Scientist: What are we starting from? The target is a bacterial transposase subunit: MPLQTTIERLREMRLRGMADALVRQQQQPELQSLSFEERLELLVDQEWLDRQNRRLARLLKEAKFRVAACMEDVDYQHPRGLDRTVMRSLAACQWVEYGQHILIVGPTGVGKTFIACALGNAACRHGYTVRYYRVPRLLAELATARVDGSLRRILNTLARTDVLILDDWGLAPISVAESRDLLEVIDDRTQARSTVIASQLPIETWHSVIGDATVADAILDRLVHGAHKLNLKRESMRKIANLQTSQSSMA

The starting minibinder is: GYRRLKRRDRKRLKQPGIRFYLPPQYTFEKNGTTYTAYLVVVFDENDDDLDNFEIEKYYVPVD

Co-folded model of the target and the binder:
Amino acid sequence: MPLQTTIERLREMRLRGMADALVRQQQQPELQSLSFEERLELLVDQEWLDRQNRRLARLLKEAKFRVAACMEDVDYQHPRGLDRTVMRSLAACQWVEYGQHILIVGPTGVGKTFIACALGNAACRHGYTVRYYRVPRLLAELATARVDGSLRRILNTLARTDVLILDDWGLAPISVAESRDLLEVIDDRTQARSTVIASQLPIETWHSVIGDATVADAILDRLVHGAHKLNLKRESMRKIANLQTSQSSMA
Amino acid sequence: GYRRLKRRDRKRLKQPGIRFYLPPQYTFEKNGTTYTAYLVVVFDENDDDLDNFEIEKYYVPVD
Repeated sequence: MPLQTTIERLREMRLRGMADALVRQQQQPELQSLSFEERLELLVDQEWLDRQNRRLARLLKEAKFRVAACMEDVDYQHPRGLDRTVMRSLAACQWVEYGQHILIVGPTGVGKTFIACALGNAACRHGYTVRYYRVPRLLAELATARVDGSLRRILNTLARTDVLILDDWGLAPISVAESRDLLEVIDDRTQARSTVIASQLPIETWHSVIGDATVADAILDRLVHGAHKLNLKRESMRKIANLQTSQSSMA
Repeated sequence: GYRRLKRRDRKRLKQPGIRFYLPPQYTFEKNGTTYTAYLVVVFDENDDDLDNFEIEKYYVPVD
């Protein structure tokens, strides 16, 4: 009778993992040989672990990743310019701690979105907040937010986000008005927060995509200096065909 | 409880929707085989309620 009241209060206090673990302990006679302190530790550890898992789940959902990717699933067997040692280092997320940027450049279909989302996933696992946007959609949201009065709220959220992933950078030209909004986002984050940019365009062409030359200089000065650069390339079709022939005959 | 991750589960988990494997939770032995316990978070990418997700529980052999 006293124990049932304790279980109910644990649930009211939002300690459900602890409450459920306590119910299970009552049904496990082998645990009766543990001290009270040891049994209490098991209950607390279960609640702590449940909270860490729920926190991570919320971070992953809030990020709005386009692809459910993780660093463990990155493919190094297809030559595309990925260095396993570099990627292992990035998976440790010190670049997030130091507010460093990552620029992922390469042709369509080489896996840029997957790698960007995998890096974001790793950041979530280290407790960092992440937000993923495709650049054209972000710029449209900012334009809408300017009209409906929510612009300051969105800019504050982007400024506080530990990792901002900007995918499809340069997919469409960036207008003069859009470039000013983009500069405000990037400027608010400079020297404090990390930005991951994925683009099909070589970095040297980014200036021409941004619709105001002065704003382009300001944006690129903030993003490119000191950034980690991942240059991805497609393997030649002749080389791929030879590998596929060898592997298909065994499959 | 946890259940064994089977081929049909892997196929279902690849269908549209956002699915993440959380880090390995713990390992255990059963009948001489070592297993890893995993959680999979599943949610609708278009749902703005951050508390609205499902957690599915699986284990897989390490070997």

Colleague: The structures and binding effects here are all computed, with nothing measured in an assay. The binder lays two strands against a helical part of the target. On the first, Phe20 meets the target's Leu60, Phe65 and Ala68, while binder Leu22 and Pro23 share target Leu56. On the second, Leu39, Val41 and Phe43 rest on target Asn53, Ala57 and Lys61. A binder loop adds packing, backbone hydrogen bonds to target Lys61, and salt bridges to target Arg58 and Lys64.

Scientist: Is the mutant with P23A and L39V a stronger or weaker binder than the start?

Colleague: Much stronger, by prediction, so it becomes the working design. Binder Ala23 keeps proline's contacts with target Leu56 and Arg125, while binder Val39 only grazes target Asn53. The pose shifts: binder Arg19 and Leu22 gain hydrogen bonds to target Phe65 and Asn121, though the salt bridge to target Lys64 goes. Smaller side chains may let the strands settle better, but neither swap can be credited alone.

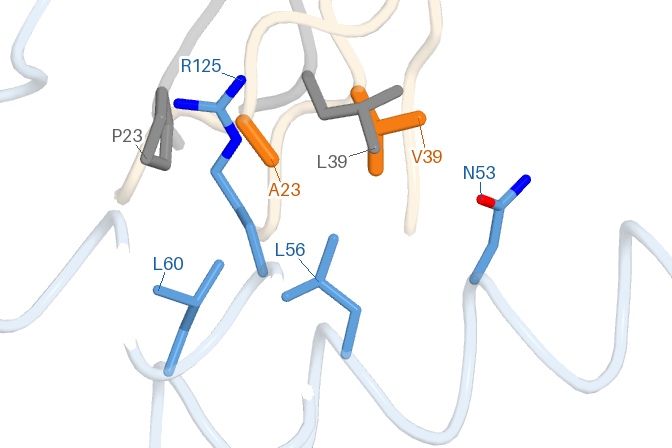
P23A and L39V beside target Asn53, Leu56, Leu60 and Arg125, with the old binder overlaid on the new pose, old side chains gray, new ones orange and target residues blue. Throughout, dashed lines are the polar contacts of just the one model drawn; the text counts only contacts that most of the models share.

Scientist: Does A37K, on the second strand, tend to improve or spoil binding?

Colleague: It is predicted to spoil it badly. Neither side chain holds a target contact, yet the binder moves and its Tyr21 and Leu22 lose hydrogen bonds. A long, charged lysine may disturb how the strands sit.

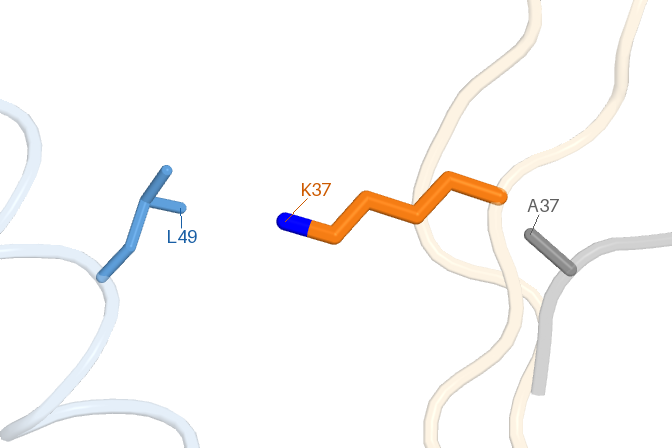
A37K with target Leu49.

Scientist: How does F20L alter the interaction?

Colleague: The modelled interaction is greatly diminished. Binder Phe20 now lies against target Ala68 and Met250, whereas leucine scarcely reaches Ala68. The broad ring probably covers a surface that leucine cannot.

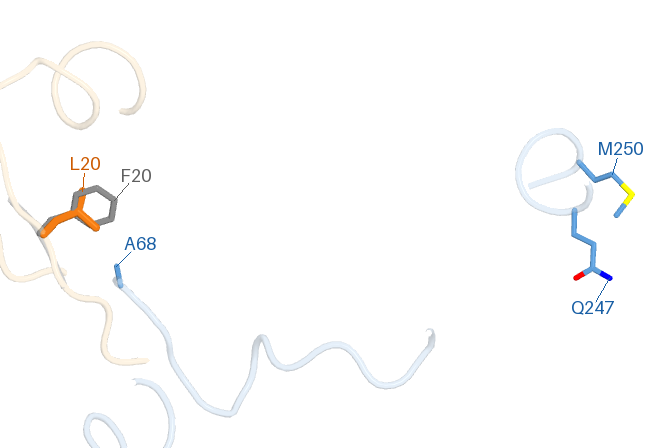
F20L with target Ala68, Gln247 and Met250.

Scientist: Is Y21Q, next along that strand, stronger or weaker?

Colleague: Neither: it is predicted to be about on par, and is not kept. Glutamine retains tyrosine's packing against target Leu60, Phe65 and Ala68, which may be enough, although it loses the Lys61 contact and the hydrogen bond to the Phe65 backbone.

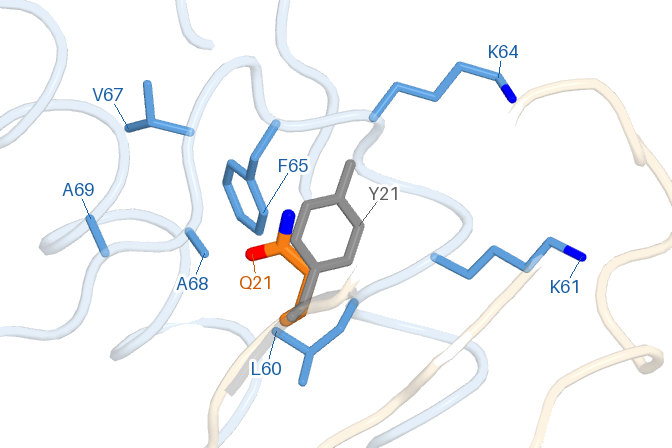
Y21Q with target residues including Leu60, Lys61, Phe65 and Ala68.

Scientist: Does V40L, on the second strand, help or hurt?

Colleague: It helps predicted binding and joins the working design. Neither valine nor leucine steadily touches the target, but binder Tyr21 gains contact with target Lys64, and binder Leu22 with target Cys70. The effect looks indirect, perhaps through packing within the binder.

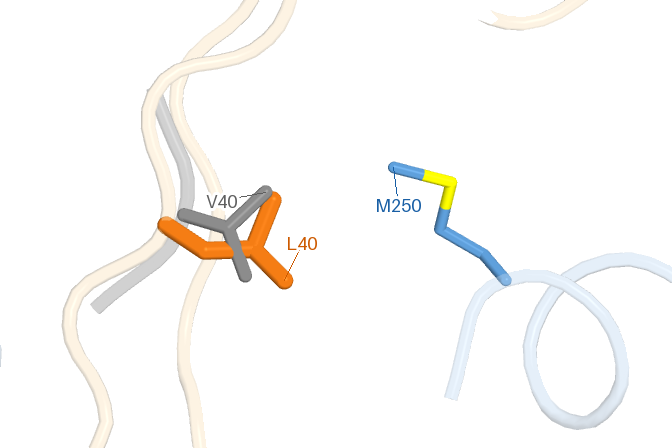
V40L with target Met250.

Scientist: What do L13F, in the helix, and F53I, in the loop, do together?

Colleague: They sharply diminish the predicted interaction, leaving no reliable placement. Binder Phe53 lies across target Arg54, Ala57 and Arg58, while binder Leu13 has no lasting target contact. Losing the ring or crowding the helix could each be responsible.

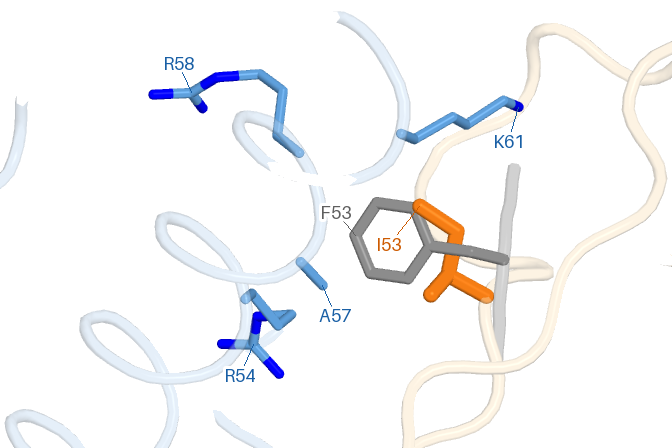
F53I with target Arg54, Ala57, Arg58 and Lys61.

Scientist: Is the mutant with R19Y and F53Y stronger or weaker?

Colleague: Far weaker in the prediction, with an uncertain pose. Beforehand, binder Arg19, on the first strand, only brushes target Phe65, and binder Phe53 sits on the target helix. Without trustworthy new contacts, this pair cannot tell us which swap matters.

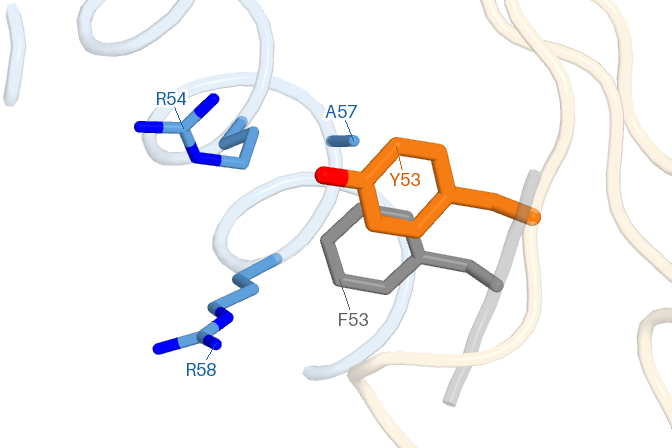
F53Y with target Arg54, Ala57 and Arg58.

Scientist: Does Q25M, on the first strand, improve or spoil binding?

Colleague: It is expected to spoil it. Both side chains just skim target Asn53, but the binder shifts, separating its Phe20 from target Ala68 and its Tyr21 from target Lys61 and Lys64. Glutamine's polar amide may suit a neighbouring asparagine better than methionine does.

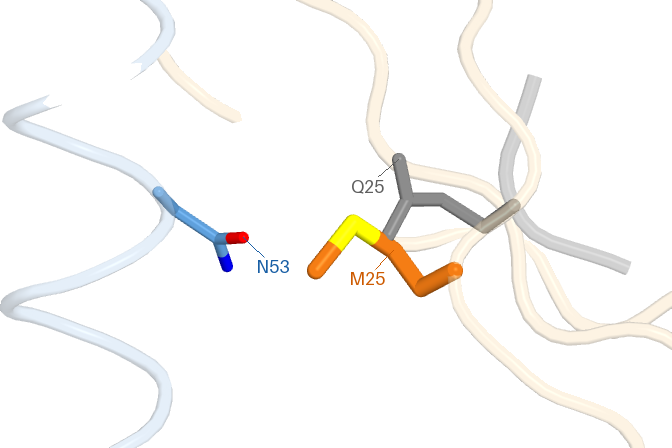
Q25M with target Asn53.

Scientist: How do P24N and V41F, one on each strand, alter the interaction?

Colleague: The computed interaction is much diminished. Binder Pro24 contacts target Cys70, Glu72 and Arg125, with a backbone hydrogen bond to the last; asparagine keeps only a faint touch there. Binder Phe41 extends valine's contact with target Ala57 to Asn53, Leu56 and Leu60, but the pose moves and binder Tyr21 loses contacts. The added bulk may lever the first strand away, or the proline may be missed.

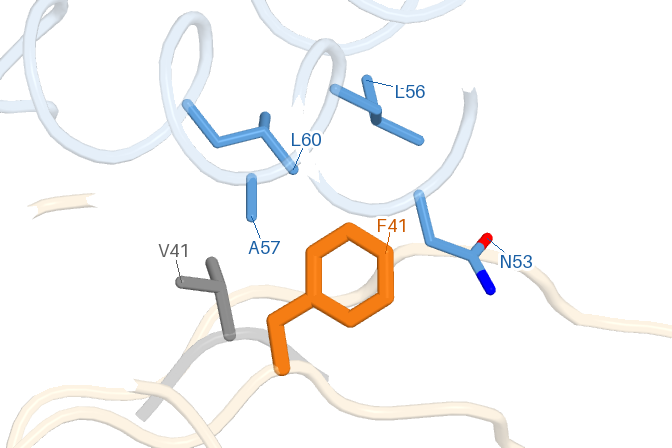
V41F with target Asn53, Leu56, Ala57 and Leu60.

Scientist: Is the loop mutant D47W stronger or weaker?

Colleague: Far weaker, as modelled, with no dependable pose. Binder Asp47 makes a backbone hydrogen bond to target Lys61. A small acid plausibly suits this positively charged patch, and bulky tryptophan may distort the loop.

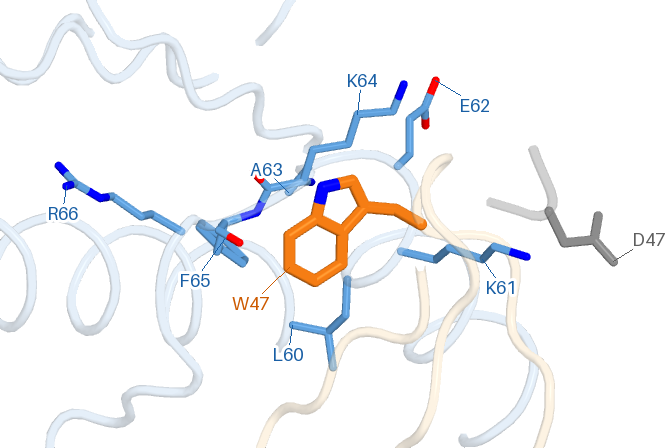
D47W overlaid on the earlier pose, with target residues Leu60 through Arg66.

Scientist: Do F20S and D51Y together help or hurt?

Colleague: They severely hurt predicted binding, and the binder cannot be placed with confidence. Serine removes the ring lying against target Ala68 and Ala251, and tyrosine removes the loop charge paired with target Arg58. Either loss could matter.

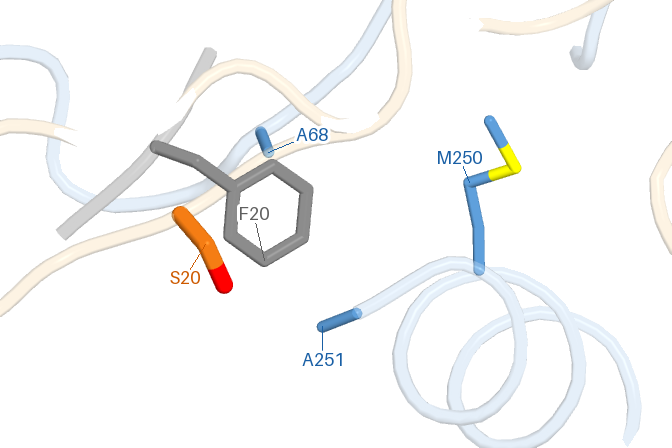
F20S overlaid on the earlier pose, with target Ala68, Met250 and Ala251.

Scientist: How does D9L, in the helix, change the interaction?

Colleague: The predicted interaction is enhanced, and the swap is carried forward. Neither residue makes a steady target contact, but the pose shifts. Binder Tyr2 now meets target Glu72 and hydrogen-bonds to target Asp73, which also forms a salt bridge with binder Lys6. Binder Phe20 and Tyr21 give up some packing. Removing a negative charge may help the helix approach this acidic patch.

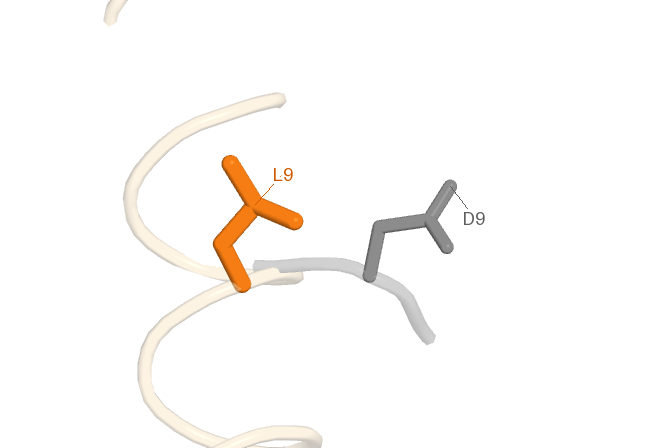
D9L, with the old binder overlaid on the new pose.

Scientist: Is F43D stronger or weaker than that working design?

Colleague: Much weaker, by prediction. Binder Phe43 rests on target Leu60 and Lys61. Aspartate forms a salt bridge to that lysine but leaves the leucine, and binder Asp47 loses its own bridge to the same lysine. Hydrophobic cover seems worth more here than a competing acid.

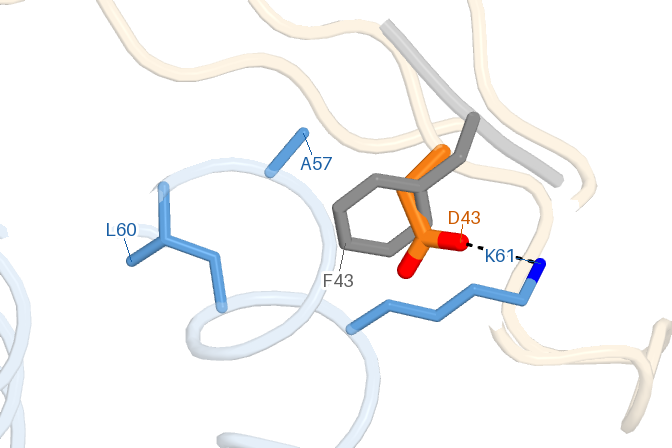
F43D with target Ala57, Leu60 and Lys61.

Scientist: Do K11R and Y21L improve or spoil binding?

Colleague: They are predicted to spoil it badly. Binder position 11, in the helix, has no stable target contact either way. Binder Leu21 keeps target Leu60 but trades Ala68 for Asn121 and Arg125. The tolerated glutamine retains target Ala68, so that contact may matter, though K11R could contribute.

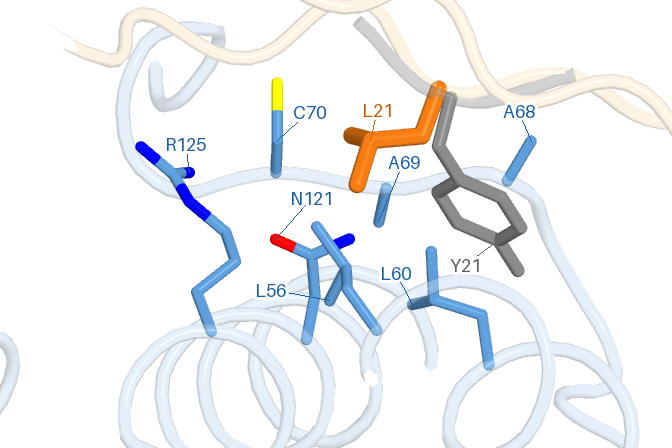
Y21L with target residues including Leu60, Ala68, Asn121 and Arg125.

Scientist: What do P24Y and L50H do to the interaction?

Colleague: They greatly diminish it in the model. Binder Tyr24 meets target Leu49, abandoning proline's light touch on Glu72 and Arg125. In the loop, binder His50 keeps leucine's contacts with target Lys61 and Glu62 and adds a hydrogen bond to Arg58. The binder helix also changes partners, with its Arg3 engaging target Asp73 as its Tyr2 lets go. These mixed changes don't clearly explain the drop.

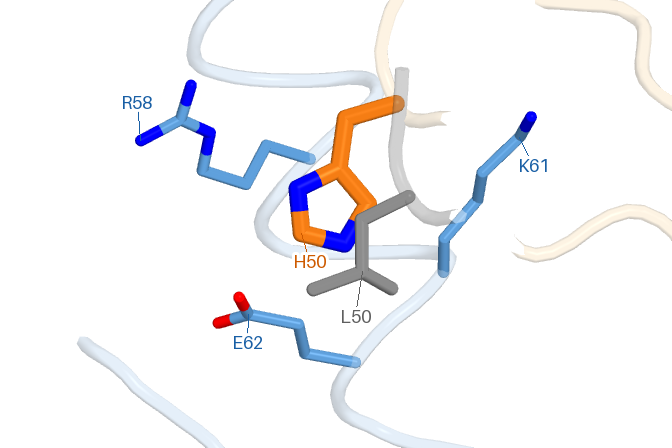
L50H with target Arg58, Lys61 and Glu62.

Scientist: Is F53Y alone stronger or weaker?

Colleague: Neither: predicted binding is about level, so phenylalanine stays. Tyrosine keeps target Arg54 and Ala57 but loses Arg58. That points to R19Y as the trouble in the earlier pair, although the working design has since changed.

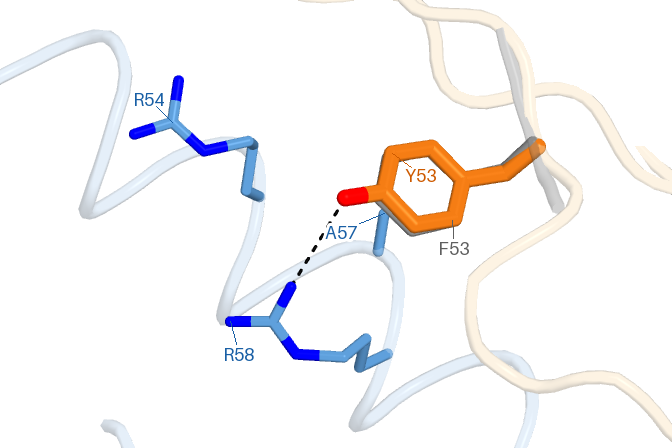
F53Y with target Arg54, Ala57 and Arg58.

Scientist: Which design comes out best overall?

Colleague: The one carrying D9L, P23A, L39V and V40L, with a confidently modelled interface and far better predicted binding than the start: GYRRLKRRLRKRLKQPGIRFYLAPQYTFEKNGTTYTAYVLVVFDENDDDLDNFEIEKYYVPVD

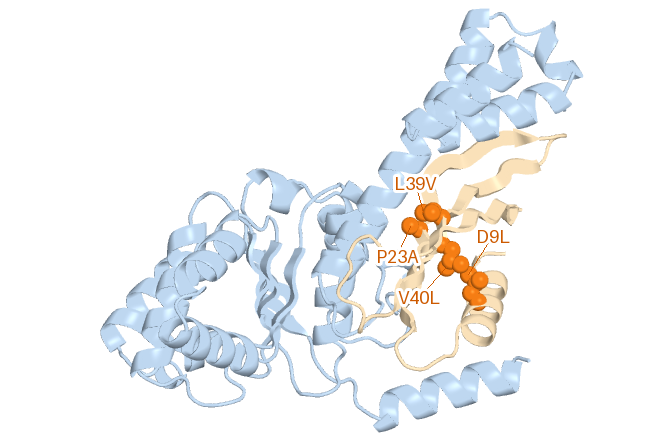
The final complex, with the target pale blue, the binder pale orange and side chains that differ from the start as orange spheres.

Scientist: So what does this target want from a binder?

Colleague: The predictions favor hydrophobic cover along the target helix around Ala57, Leu60 and Lys61, supplied by the binder's compact Val41, its Phe43 and an aromatic ring at 53. They also favor matched charges: binder Asp47, Asp48 and Asp51 facing target Lys61, Lys64 and Arg58, and binder Lys6, helped by Tyr2, facing target Asp73.

On the binder's strands, they favor Arg19 for hydrogen bonds to the target backbone, phenylalanine at 20, tyrosine or glutamine at 21, polar Gln25, and small residues at 23 and 39 as a pair. Leucines at 9 and 40 appear to help indirectly. They argue against lysine at 37, leucine at 20, methionine at 25, aspartate at 43 and tryptophan at 47. Replacing binder Arg19 or Pro24 also looks risky, though that evidence comes only from paired swaps.